A phenylalanine sat in a surface loop of YadV, a putative fimbrial chaperone from Citrobacter freundii, and an 89-residue minibinder had been designed to lay its sheet against that ring.

The target: MFYRPSGLTDIASDAPKKLQWQLRNKNGQAVVHVINPTGYFVSFNSISAIVGGKKYNIKNSMIAPKSEFELSVAGLNGSPGKATIDYIAISDFGGPINGKVEI

The starting binder: SKKYTFLVEIREEGGKYKLLLVSHGEDNQLLKVKRAIAKSKKEIKDAVREFARENGLSEKDNITVILEVIDKKGDAHVYEYTYKDFLKQ

Co-folded model of the target and the binder:
């Protein structure tokens, strides 16, 4: 077992902010594509898409290191032009990290 | 029976283990989050056992433990166990 200086734990705590988000259309259904390029799992407390001022809740997820997922946005059809993703992720310290991404 | 996943993130700092415990149910629905400090590997197991109890779970349940150990470079090393096998470590 090997232990770490505290400075490196601060870098690791930024994993939720390194996620890459895209809005896609799959057979008429809006989907959110999420890429986790980091070496850490990221757990979400909540994920929402905001389109045209309306909020669409997306099922919570856990994203493995070096992986990607698609999340269907129930109730959102067609090819939305713009969206905001609001998320609450669990930090390395167990507290919430709020994120907002314009896509 | 229902399937549960525990994510157990471990960082060793100052001679102690800082733990982040996260439980997910079916379809990775987040259930509980807990932080803990352990002084030994035995205390890590004790903390996970207590976390299971707090979730209303025991060795009788279908629990997968994902152990995420953060090394000195900040890289995660991931190990997967059934809950029963984890307790035997």
């Amino acid at each position: 077992m090997f232990y770490r200086p505290s400075g490196l734990t601060d870098i690791a705590s930024d994993a939720p902010k390194k996620l890459q988000w895209q809005l896609r259309n799959k057979n008429g259904q809006a989907v959110v594509h999420v890429i986790n390029p980091t070496g850490y799992f990221v757990s979400f407390n909540s994920i929402s898409a905001i389109v045209g001022g309306k909020k669409y809740n997306i099922k919570n997820s856990m994203i493995a290191p070096k992986s990607e997922f698609e999340l269907s946005v129930a109730g959102l059809n067609g090819s939305p032009g713009k969206a905001t993703i609001d998320y609450i992720a669990i930090s390395d310290f167990g507290g919430p990290i709020n994120g907002k991404v314009e896509i | 029976s229902k399937k549960y996943t525990f994510l157990v993130e471990i960082r060793e700092e100052g001679g102690k283990y800082k733990l982040l415990l996260v439980s997910h149910g079916e379809d990775n629905q987040l259930l509980k989050v807990k932080r803990a400090i352990a002084k030994s590997k035995k205390e890590i197991k004790d903390a996970v056992r207590e976390f299971a109890r707090e979730n209303g779970l025991s060795e009788k349940d279908n629990i997968t433990v994902i152990l995420e150990v953060i090394d000195k470079k900040g890289d995660a090393h991931v190990y997967e166990y059934t809950y029963k096998d984890f307790l035997k470590q």

The phenylalanine was the target's Phe41. The binder packed Leu7, Ile66 and Val78 against it, while Glu68 hydrogen-bonded to its backbone. Around it, the target offered Tyr40, Ser43, Met62, Ile90 and a loop carrying the acidic Asp92. The structures described here were computed rather than measured, as was every verdict on whether an edit helped, hurt or preserved binding. A script chose the binder edits, applying each round to the running best.

In the first round, the Val22→Ile substitution was predicted to enhance affinity greatly. Valine had only grazed the target's Ser43, whereas isoleucine packed against both Ser43 and Ile90. The extra carbon probably closed a gap while keeping the branched shape that suits a strand. Ile22 was carried forward.

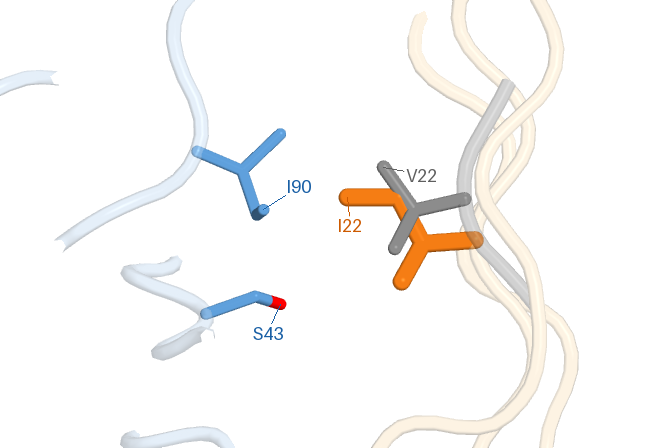
Val22→Ile beside the target's Ser43 and Ile90, with the old side chain in gray, the new one in orange and target residues in blue. These views use one predicted model apiece and draw its polar contacts as dashes; the description keeps to bonds found in a majority of the models.

In modelled binding, Leu7→Asn made the binder far inferior to the running best. Leucine had rested against the target's Phe41 and Met62, and with asparagine the binder could no longer be placed reliably. The two side chains are similar in size, so the likely problem was putting a polar amide against a greasy surface.

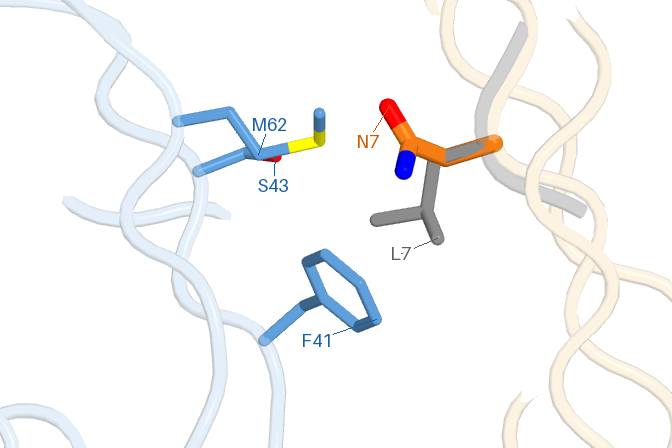
Leu7→Asn near the target's Phe41, Ser43 and Met62, with the variant laid onto the earlier pose.

If tested, Glu68→Gln would be expected to come out far behind the running best. Glutamine kept the hydrogen bond to the backbone of the target's Phe41, but packed on Tyr40 instead of Phe41. A charged carboxylate accepts hydrogen bonds more strongly than an amide, which may have mattered, though the contacts alone hardly explained so large a drop.

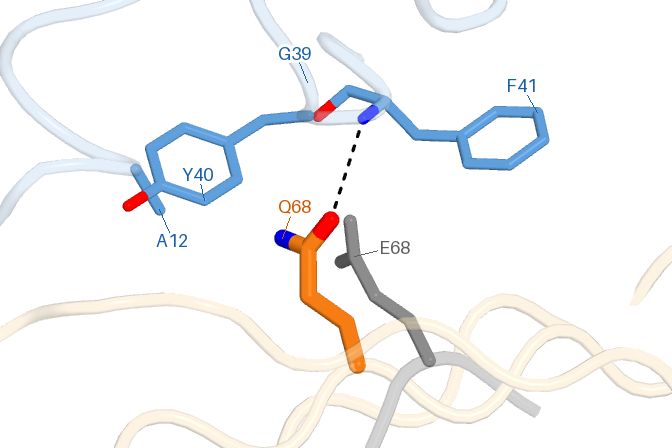
Glu68→Gln with the target's Gly39, Tyr40 and Phe41.

Next, Ile66→Met reduced the predicted affinity. Both residues packed on the target's Phe41, but the binder's Leu7 lost touch with Met62 as its Asn28 picked up that contact. A flexible, unbranched methionine may have supported the hydrophobic cluster less well.

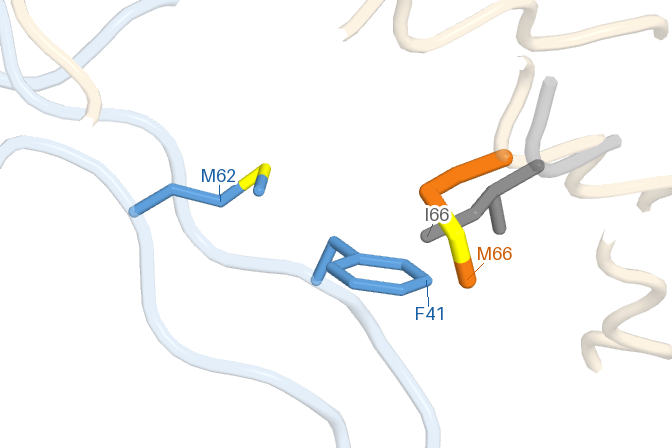
Ile66→Met next to the target's Phe41 and Met62.

Val33→Ala presumably left the binder inferior to the running best in computed binding. Valine had packed against the target's Ile90, and alanine made no lasting contact. A lone methyl group was apparently too short to cover that hydrophobic side chain.

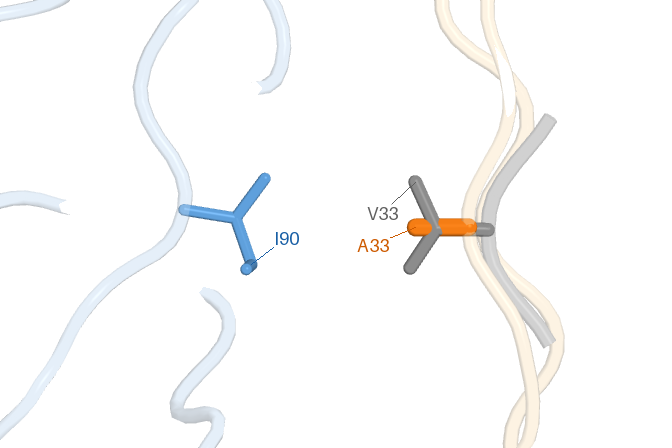
Val33→Ala opposite the target's Ile90.

Lys73→Asp was expected to come out level with the running best. The lysine, in a binder loop, had only brushed the target's Leu8, and aspartate held no contact. Even a charge reversal seemed to matter little this far out on the rim. Lys73 stayed.

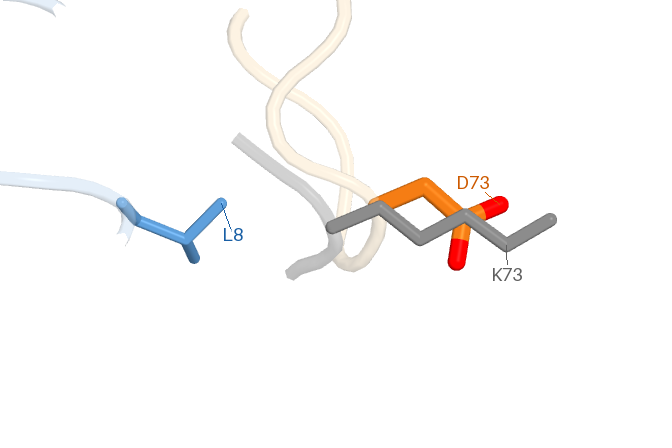
Lys73→Asp near the target's Leu8.

The Glu9→Arg substitution raised the predicted affinity. Glutamate had placed a negative charge close to the target's Asp92. Arginine formed a salt bridge with that aspartate and also hydrogen-bonded to the backbone of Phe41. Its long side chain thus appeared to turn a repulsion into a link between two target loops. Arg9 joined the running best.

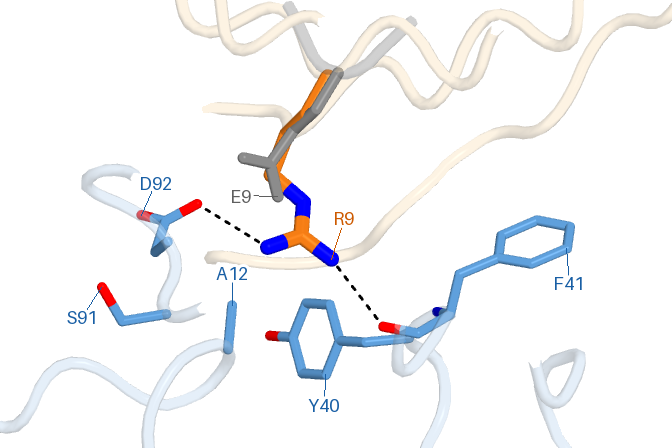
Glu9→Arg among the target's Tyr40, Phe41, Ser91 and Asp92.

Arg9→Ser, in the following round, made the binder far inferior in modelled binding. Serine reached neither the target's Asp92 nor the Phe41 backbone, and the binder's Val33 also lost its contact with Gly94. Serine carries no charge to clash with Asp92, so the result suggested that arginine's own bonds were valuable, beyond simply relieving the repulsion.

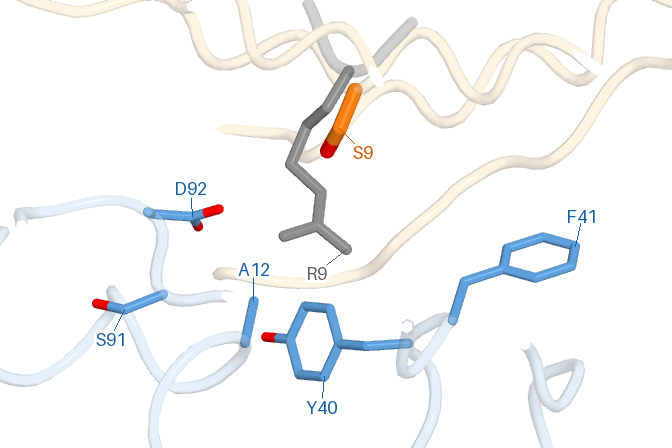
Arg9→Ser among the target's Tyr40, Phe41, Ser91 and Asp92.

Put to a test, Ile66→Leu should finish level with the running best, according to the prediction. Leucine packed on the target's Phe41 just as isoleucine had. Taken with the methionine result, this suggested a preference for a branched hydrocarbon, wherever the branch fell. Ile66 was retained.

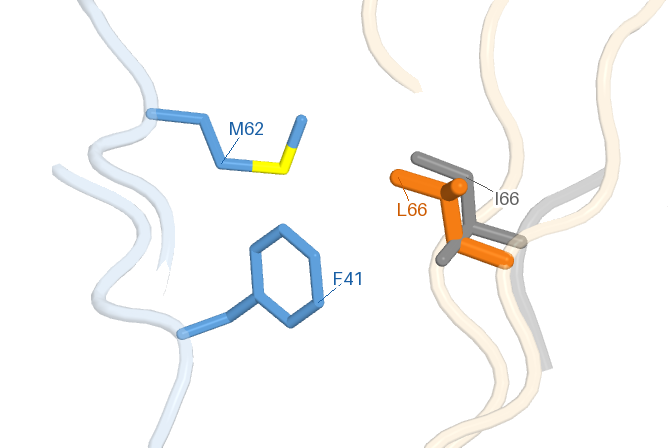
Ile66→Leu next to the target's Phe41 and Met62.

The Asp27→Ser substitution was neutral for predicted affinity. In the running best, this loop aspartate only skimmed the target's Lys59 and Asn60, while serine packed on Lys59 and hydrogen-bonded to it. A bond at an exposed edge competes with water, which may be why it earned nothing. The edit was not kept.

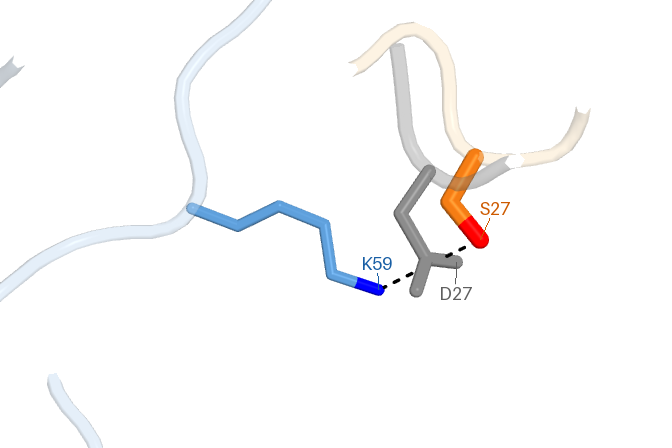
Asp27→Ser beside the target's Lys59.

Gln29→Tyr and Ile66→Glu arrived together, and in computed binding the pair left the binder inferior to the running best. Glutamine had made no stable contact, and tyrosine merely grazed the target's Asn60. Glutamate still lay against Phe41, but brought a charge into a hydrophobic cluster. That was a plausible cost, although neither edit was tried alone.

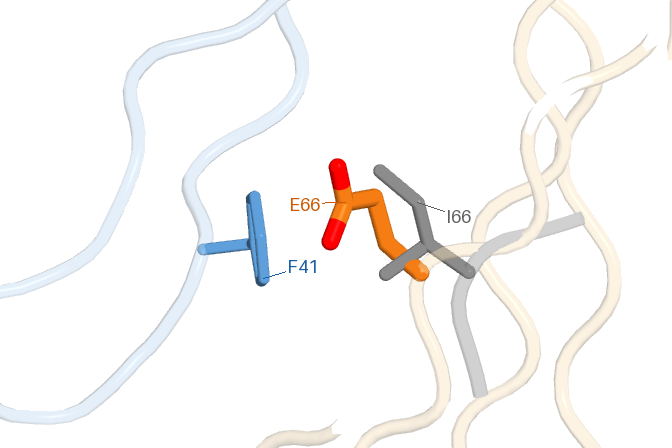
Ile66→Glu against the target's Phe41.

Glu68→Gly was expected to fall far behind the running best. Without a side chain, the position lost both its hydrogen bond and its packing with the target's Phe41, leaving only faint contact with Phe41 and Met62. The binder also settled into a different pose, suggesting that the glutamate had helped to orient it.

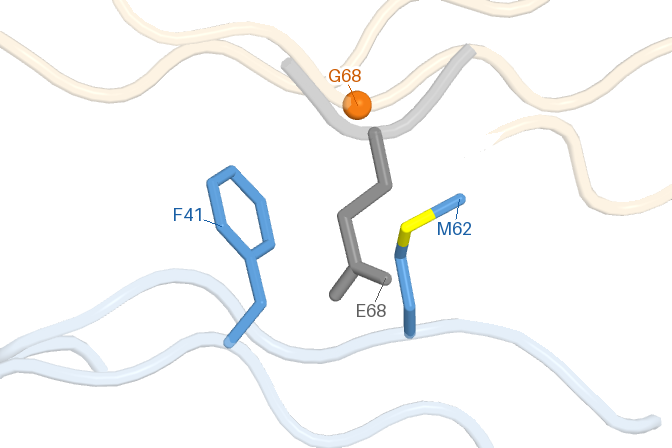
Glu68→Gly near the target's Phe41 and Met62, with the old binder laid onto the new pose.

The combination of Leu20→Ile and Glu68→Lys lowered the predicted affinity. Position 20 moved from the target's Asp92 to Phe93 and Gly94. Lysine gave up the bond to the Phe41 backbone, packing on Tyr40 and forming a salt bridge with Asp92. As the pose shifted, the binder's Arg11 lost its own bridge to Asp92, and Arg9 switched from the backbone of Phe41 to that of Ile90 and Ser91. The new salt bridge seemed to come at the expense of existing bonds, though the blame could not be divided between the edits.

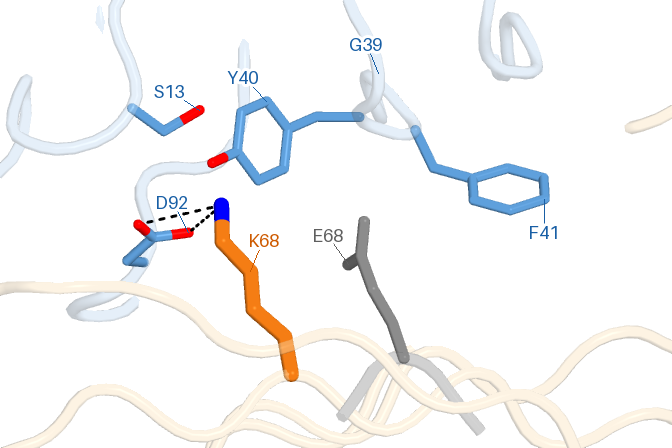
Glu68→Lys with the target's Tyr40, Phe41 and Asp92.

Ile22→Pro with Leu30→Ala made the binder far inferior to the running best in modelled binding. Proline still packed on the target's Ser43 and Ile90, while alanine lost leucine's contact with Ile90. Proline lacks the backbone NH used in strand pairing, so it may have strained the sheet, but the two effects were not separated.

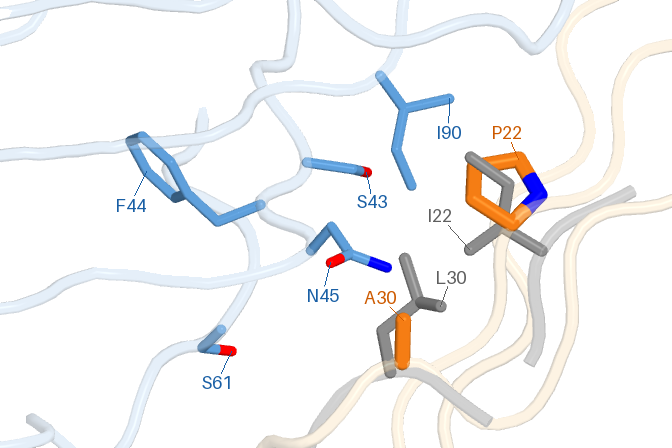
Ile22→Pro and Leu30→Ala facing the target's Ser43, Phe44, Asn45, Ser61 and Ile90.

Leu30→Asp on its own was expected to draw level with the running best. Aspartate also lost the contact with the target's Ile90, but the binder's Leu31 now packed on Asn45 and its Thr5 on Met62, perhaps compensating. This tolerance made proline the likelier culprit in the previous round. Leu30 remained.

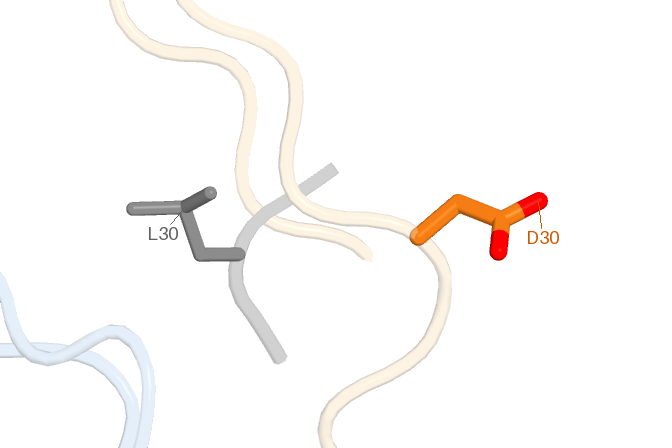
Leu30→Asp, with the old binder laid onto the new pose and no target residue close enough to be drawn.

Together, Leu20→Ile and Asp27→Pro enhanced the predicted affinity. Leucine had packed on the target's Asp92, and isoleucine extended that contact to Phe93 and Gly94. Proline lost aspartate's faint touch on Lys59 and Asn60, but its neighbor in the binder, Asn28, now packed on the target's Asn60 and made a backbone-to-backbone hydrogen bond with Ser61. Broader packing, a stiffer loop or both could have been responsible. Both edits were carried forward.

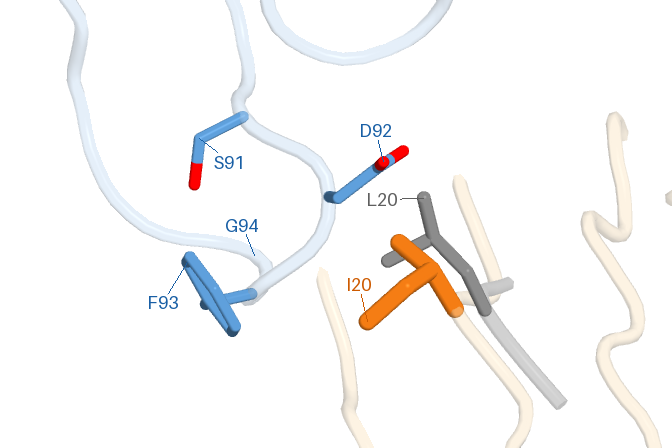
Leu20→Ile along the target's Ser91, Asp92, Phe93 and Gly94.

Ile20→Val presumably made the binder inferior to this new running best in computed binding. Valine kept the target's Phe93 and Gly94 but no longer reached Asp92. The binder's Arg9 also lost its salt bridge to Asp92, despite gaining a bond to the Ile90 backbone. Isoleucine's extra carbon probably helped seat this target loop.

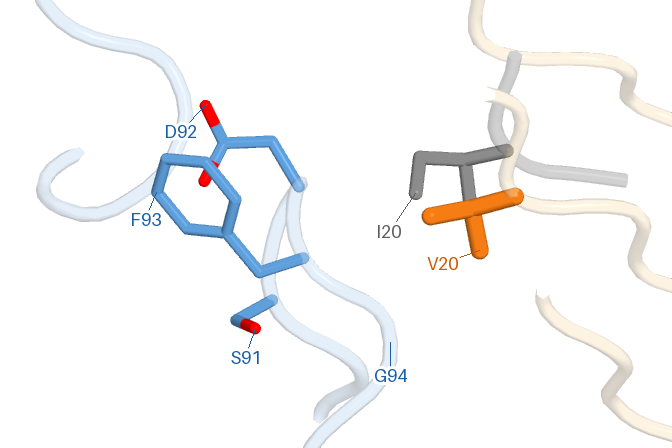
Ile20→Val along the target's Ser91, Asp92, Phe93 and Gly94.

If tested, Glu13→Asp with Leu30→Met would be expected to trail the running best. Position 13 lost only a fleeting contact with the target's Tyr3. Leucine had by now been packing on the target's Phe44, Asn45 and Ile90, whereas methionine just brushed Asn45 and Asn60. The binder's Leu31 took over that packing, but its Asn28 and Gln29 lost their backbone bonds to the target's Ser61. Disturbing that edge may have been the cost, though neither edit was isolated.

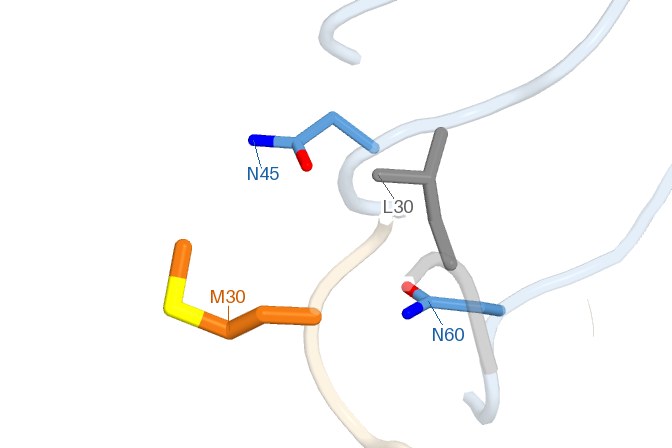
Leu30→Met near the target's Asn45 and Asn60, with the old binder laid onto the new pose.

The best design overall carried Glu9→Arg, Leu20→Ile, Val22→Ile and Asp27→Pro. It was predicted to bind far better than the starting binder, with a confidently modelled interface.

Its sequence: SKKYTFLVRIREEGGKYKLILISHGEPNQLLKVKRAIAKSKKEIKDAVREFARENGLSEKDNITVILEVIDKKGDAHVYEYTYKDFLKQ

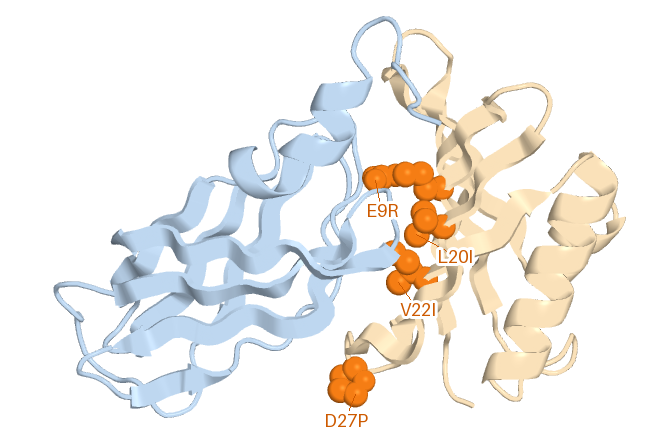
The whole final complex, with the target in pale blue, the binder in pale orange and side chains that differ from the start as orange spheres.

For this target, the predictions favored branched hydrophobic side chains around Phe41 and Met62: leucine at binder position 7, and isoleucine or leucine at 66. They favored glutamate at 68 and arginine at 9, both bonded to the target's Phe41 backbone, with the binder's Arg9 and Arg11 answering the charge of Asp92. Across the target's Ser43, Ile90 and the Asp92 loop, they favored side chains long enough to make contact: isoleucine at binder positions 20 and 22, and valine over alanine at 33. The best design also kept backbone bonds from its residues 28 and 29 to the target's Ser61.

The predictions argued against a polar residue at binder position 7, an acid or a short side chain at 9, any of the tried replacements for Glu68, and trimming the hydrophobic residues at 20 and 33. Proline within a strand was suspect, though it was accommodated in the loop at 27. Rim positions 27 and 73 looked forgiving, and an added hydrogen bond at 27 brought no predicted gain.